# Refining a minibinder against a DUF2203 protein

The target was a DUF2203 domain-containing protein from Planctomycetota.

Target sequence: MNKPQTEFQRTFTVEEANATLPLVRAICQDLSSLSHEVVERKERLSVLLAGRDENRDDLYRQELVQIEEELELDSQRIVEYVQELRDLGVEPKGGVEGLVDFPSMMDGRVVFLCWKLDEPEVLHWHEVEEGFSGRQPLVVGSGTRQSLDGSGSESGP

Starting binder sequence: QSLIDLEADKAIKVFKNEKDPAKGIKDFLFEFVILLKSGKIKRKEVLRAFLLKVKEKADEEVKKEIEEILKEIEQ

Every structure and binding outcome described here was computed rather than measured.

## The loop and its neighbouring helices

The first design combined two binder replacements, D9H in helix 1 and K40Y in the loop between helices 2 and 3. D9 had no lasting contact with the target, while K40 lay against target D87. Predicted binding was greatly reduced, and the starting sequence remained the running best. The variant could not be placed reliably on the target. Losing a positive charge beside an aspartate may have mattered, but the two replacements were not tested separately.

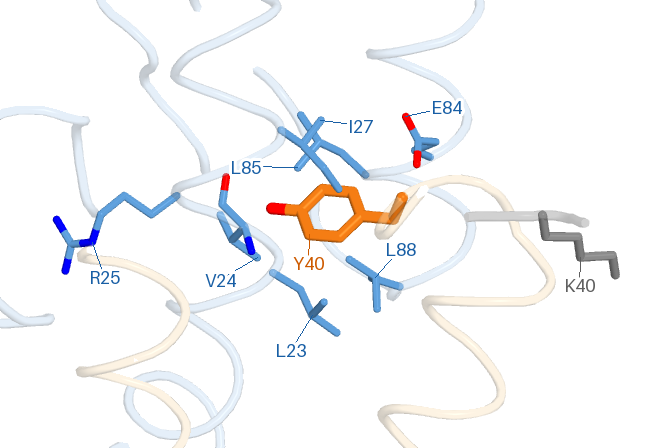
K40Y laid onto the earlier pose near target L23, E84 and L88, with the old side chain gray, the new one orange and target residues blue. Each close-up shows one of several predicted models, with close polar atoms joined by dashes; some don't hold up in repeat predictions, and the text doesn't count them.

Next came I41V, which shortened a loop residue resting on target L23. The modelled interface deteriorated sharply. Valine still reached L23, but the binder shifted: its L3 left target P120, and its K10 lost a salt bridge to target E121 and approached the like-charged target R25. Isoleucine's extra carbon may have helped seat the whole binder.

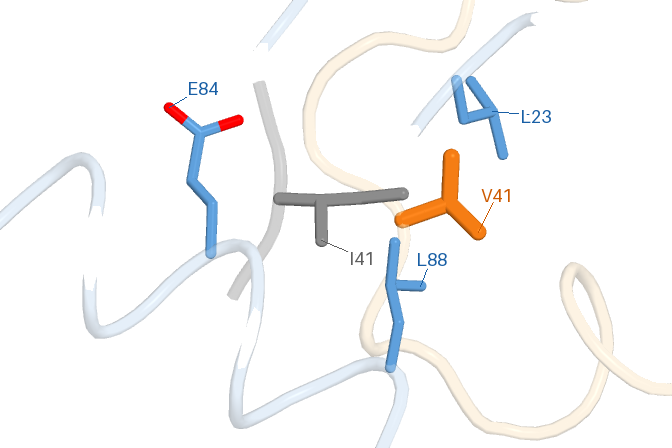
I41V beside target L23, E84 and L88.

In helix 2, F28I replaced an aromatic ring that lay against target E16 and A19. This design was predicted to bind worse. Isoleucine kept both neighbours and added target F12 and T20, but binder K10 lost touch with target N18, and binder V14 with target E16. The local additions may have come at the expense of helix 1's fit.

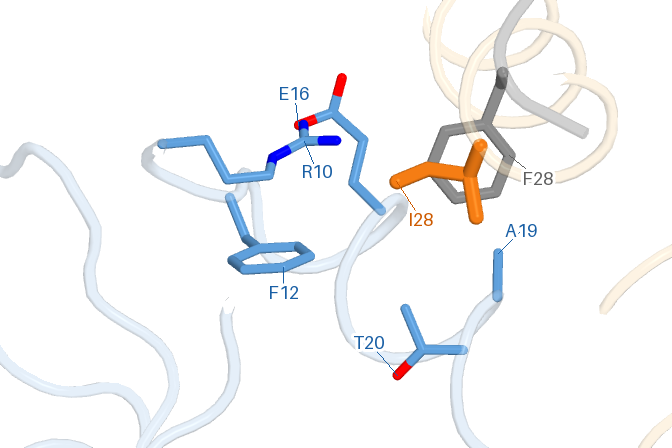
F28I among target F12, E16, A19 and T20.

One turn along, E31F put phenylalanine in place of the glutamate that formed a salt bridge with target R10. The result was a large predicted loss. The ring lay against target R10 and T20, while binder F28 and F32 lost contact with target E16 and L88, respectively. Removing the charge and introducing bulk that disturbed neighbouring side chains could both have contributed.

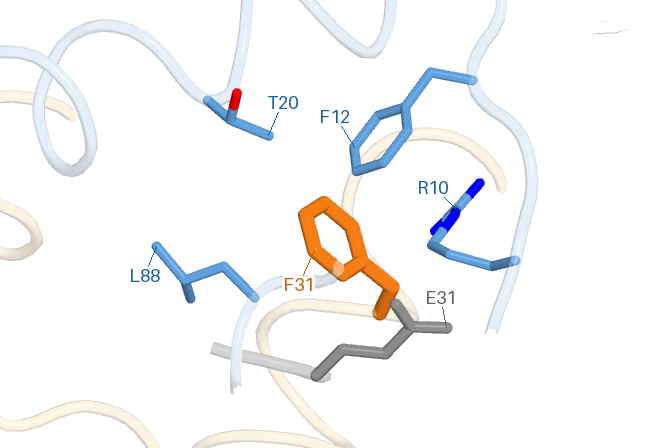
E31F with target R10, F12, T20 and L88.

The following design paired E7D in helix 1 with I41V. Binder E7 had touched target L21 and P22 and formed a salt bridge with R25, while binder I41 sat on target L23. The predicted effect was negative. The shorter aspartate kept P22 and the salt bridge but no longer reached L21, and the binder shifted again, parting its K10 from target E121. The loss was milder than with I41V alone, suggesting that E7D partly offset that replacement.

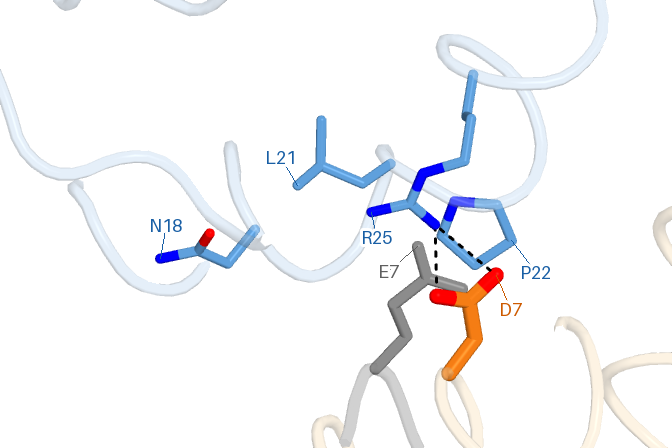
E7D facing target N18, L21, P22 and R25.

Back in the loop, R43F replaced an arginine that lay along target L23 and I27 and made salt bridges with target D30 and E84. This design was predicted to bind far worse. No dependable bound arrangement emerged, so its contacts were unknown. Arginine probably suited the site because its hydrocarbon stem could meet the nonpolar residues while its charged tip reached the acids. Phenylalanine offered only the nonpolar part.

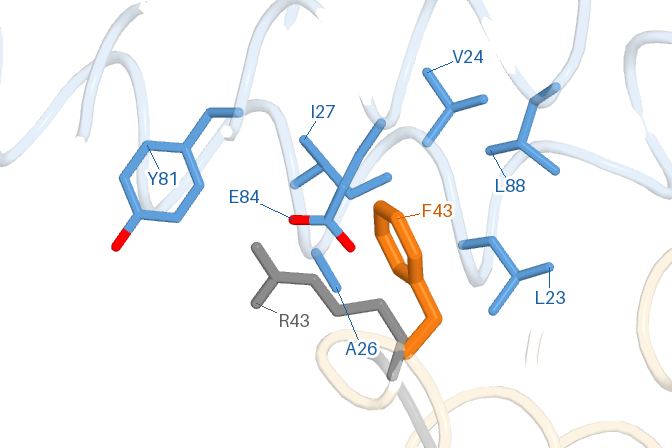
R43F superimposed on the earlier pose, near target L23, I27, Y81 and E84.

K10V in helix 1 and L35E in helix 2 were then tried together. Binder K10 had touched target N18 and paired its charge with E121, and binder L35 had rested on target D87 and L88. Predicted binding fell steeply, again without a trustworthy pose. Valine could not form the salt bridge, and glutamate would have brought a negative charge close to D87, so either replacement could have been responsible.

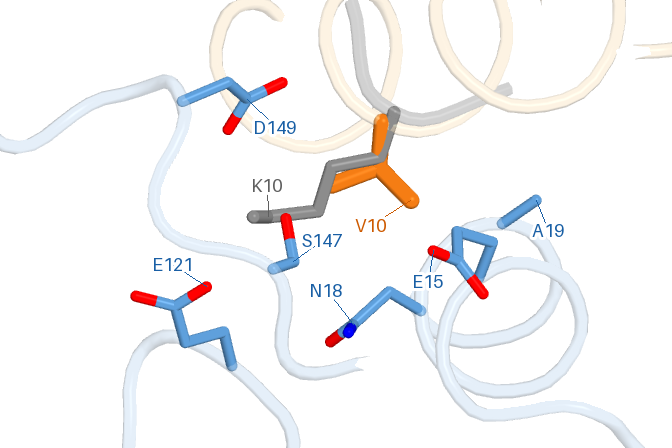
K10V overlaid on the earlier pose, with target E15, N18, A19 and E121.

F28Q put a polar amide where the binder's ring had covered target E16 and A19. The modelled interface deteriorated. Glutamine made hydrogen bonds to target R10 and the backbone of E16 but gave up A19, and binder V46 lost target P22. Since isoleucine had also fared worse here, the broad aromatic face seemed more useful than either branched packing or added hydrogen bonds.

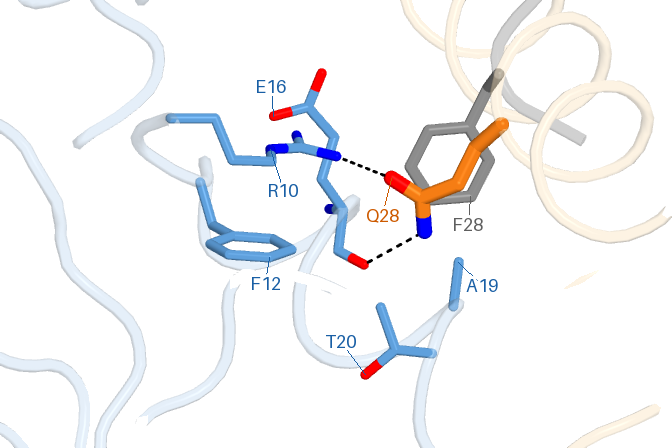
F28Q near target R10, E16 and A19.

K42A trimmed a loop lysine whose backbone made a hydrogen bond to target E84. The predicted effect was strongly negative, leaving the starting sequence still the running best. Alanine only grazed E84, and binder L3, K10 and V14 each lost packing against the target. Alanine has the same backbone groups as lysine, so the contacts did not fully explain this; the side chain may have helped position the loop.

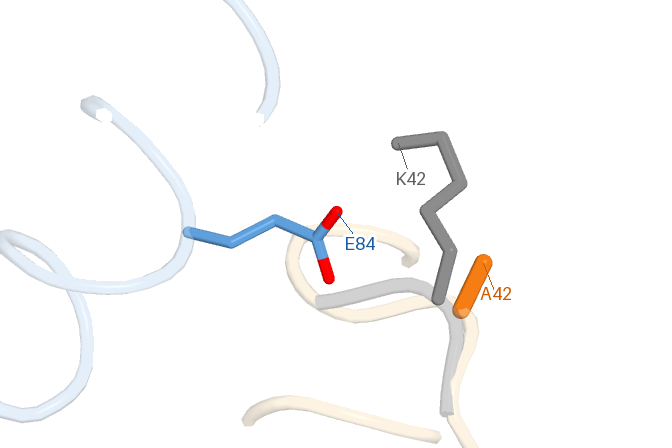
K42A next to target E84.

## Helix 3 and the central nonpolar patch

In the binder's helix 3, F50W enlarged a ring that rested on target P22. Predicted binding was reduced. Tryptophan kept P22 and also reached target A19, with no contacts lost elsewhere. The contacts gave no clear reason for the outcome, although the larger double ring may have fitted less comfortably.

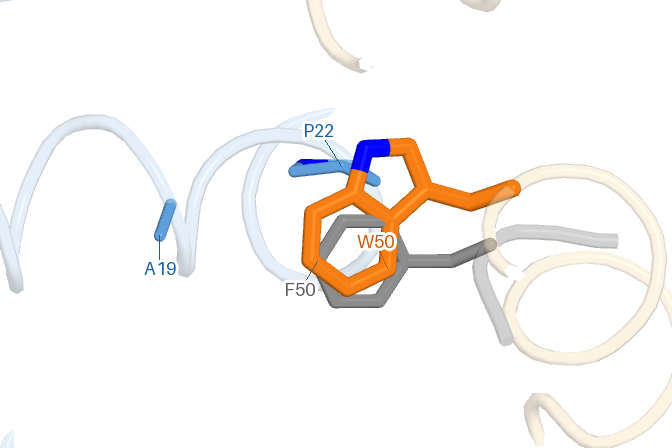
F50W against target A19 and P22.

At the same position, F50Y added a hydroxyl to the ring lying on target P22. The modelled interface improved, and this design became the running best, carrying Y50 forward. Tyrosine preserved the proline contact and made a hydrogen bond to the backbone of target A19. It probably gained by adding that bond while retaining phenylalanine's ring shape, neither of which tryptophan had done. The gain came despite the loss of some contacts, including the salt bridge between binder E31 and target R10, which suggested that E31F had suffered from more than a broken charge pair.

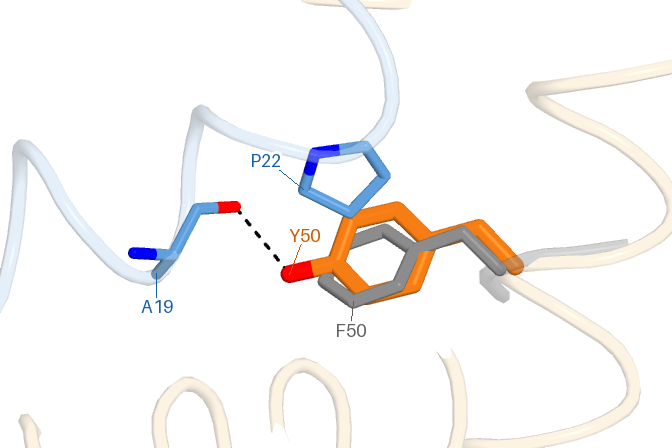
F50Y against target A19 and P22.

On this background, F32W and L35F enlarged two helix 2 residues. Binder F32 had touched target T20, L23 and L88, and binder L35 now touched only L88. A large predicted loss followed. The new F35 kept L88, but W32 retained only L23, and binder K10 lost its salt bridge to target E121. The combined bulk may have been too much for the patch, though neither replacement could be blamed individually.

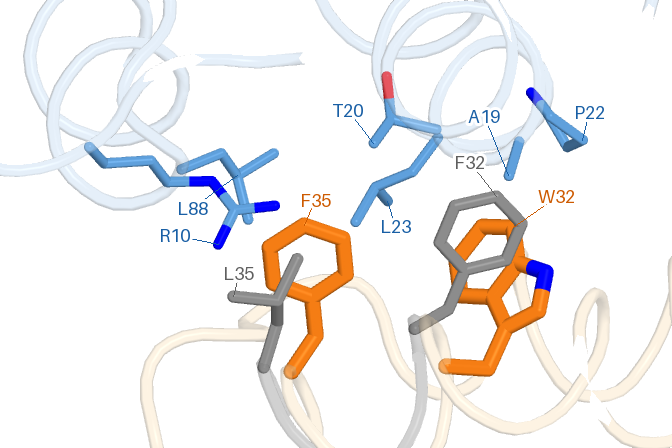
F32W and L35F near target T20, L23 and L88, with the old binder laid onto the new pose.

Another design combined I41Y in the loop with V46L in helix 3. In the running best, I41 touched target L23 and L88, and V46 touched target A26. The modelled interface deteriorated greatly. Y41 made only glancing contact with L23, while L46 met L23 instead of A26, and binder L3, E7 and F28 each lost some packing. One or both larger side chains may have crowded the area around target L23.

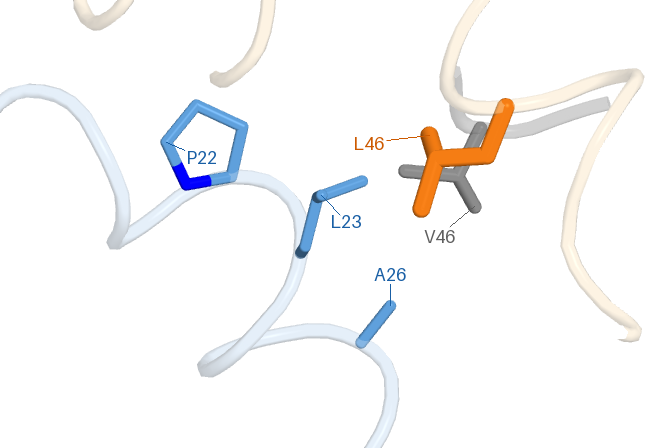
V46L beside target P22, L23 and A26.

F32V was then paired with Y50F. Binder F32 had spanned target T20, L23 and L88, while binder Y50 had rested on target P22 and bonded to the A19 backbone. This design was predicted to bind much worse than the running best. Valine reached only L23, and the restored phenylalanine kept P22 without the hydrogen bond. Undoing the earlier gain probably explained part of the loss, and poorer coverage at position 32 may have added to it.

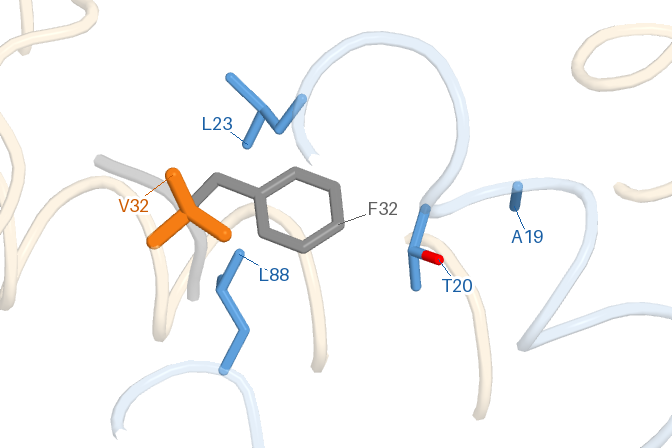
F32V with target A19, T20, L23 and L88.

## Along helix 1

Near the binder's N-terminus, L3E put an acid in place of a leucine that touched target R25 and P120. Predicted binding was essentially unchanged, and the running best kept its leucine. Glutamate stayed against R25 without forming a salt bridge and lost P120. That proline contact therefore seemed dispensable, and its disappearance in several earlier designs was probably a symptom of other changes.

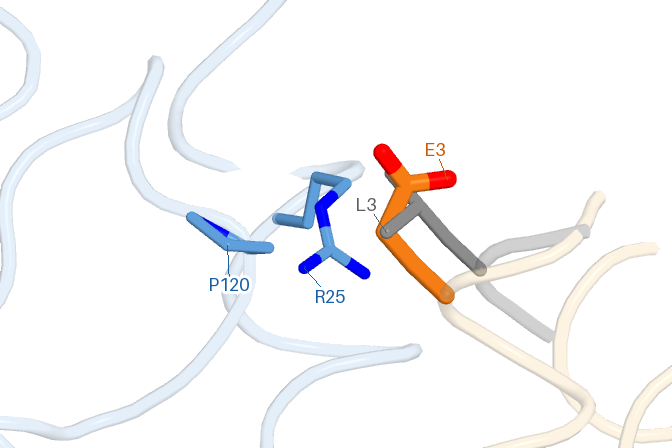
L3E beside target R25 and P120.

E7D was tried again, this time with V14G. Binder E7 had touched target L21 and P22 and paired with R25, while binder V14 lay against target E15. The result was a predicted gain, and both replacements entered the running best. Aspartate kept P22 and the R25 salt bridge, glycine scarcely met E15, and binder E31 regained its salt bridge to target R10. Smaller side chains may have let helix 1 settle more favorably, but neither replacement was tested alone, so the credit belonged to the pair.

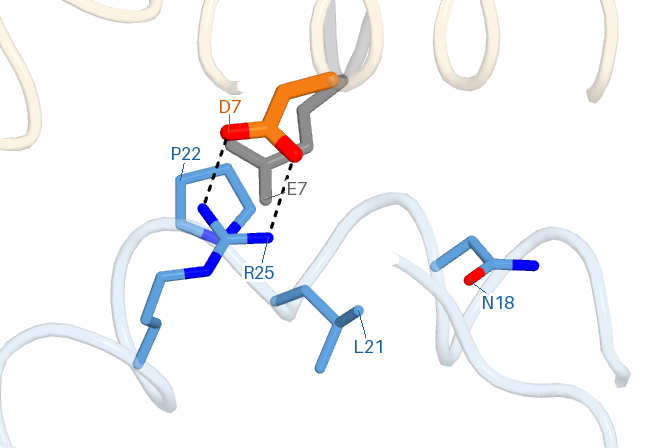
E7D among target N18, L21, P22 and R25.

## The interface as a whole

The best design overall carried E7D, V14G and F50Y. It was predicted to bind better than the starting binder, and its interface was modelled with confidence.

Final binder sequence: QSLIDLDADKAIKGFKNEKDPAKGIKDFLFEFVILLKSGKIKRKEVLRAYLLKVKEKADEEVKKEIEEILKEIEQ

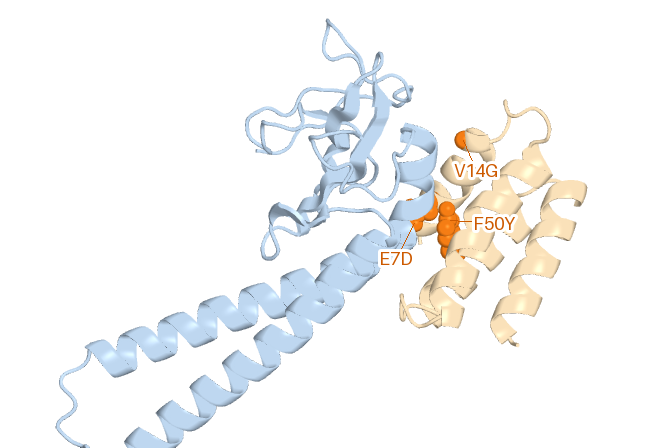
The whole final complex, with the target pale blue, the binder pale orange and side chains that differ from the start shown as orange spheres.

The predictions favored closely sized nonpolar side chains over target A19, P22, L23, A26 and L88. On the binder, that meant phenylalanines at 28 and 32, supported by L35, I41 and V46, and a tyrosine at 50 that could both rest on the proline and bond to the target's backbone.

Around that patch, they favored complementary charges: binder R43 with target D30 and E84, binder K10 with target E121, binder E31 near target R10, and an acid at binder position 7 facing target R25. The loop also kept K40 and K42 beside target acids. Binder position 3 accepted leucine or glutamate, and glycine at 14 was favored in combination with D7.

The clearest things to avoid, judged from single replacements in the binder, were removing the ring at 28, shortening I41 or K42, putting phenylalanine at 31 or 43, and using tryptophan at 50. Evidence for positions 10, 32, 35, 40 and 46 came from paired replacements and was less certain. Taken together, the predictions favored preserving the loop and the surrounding charge pairs, and avoiding substantial extra bulk over target L23 and L88.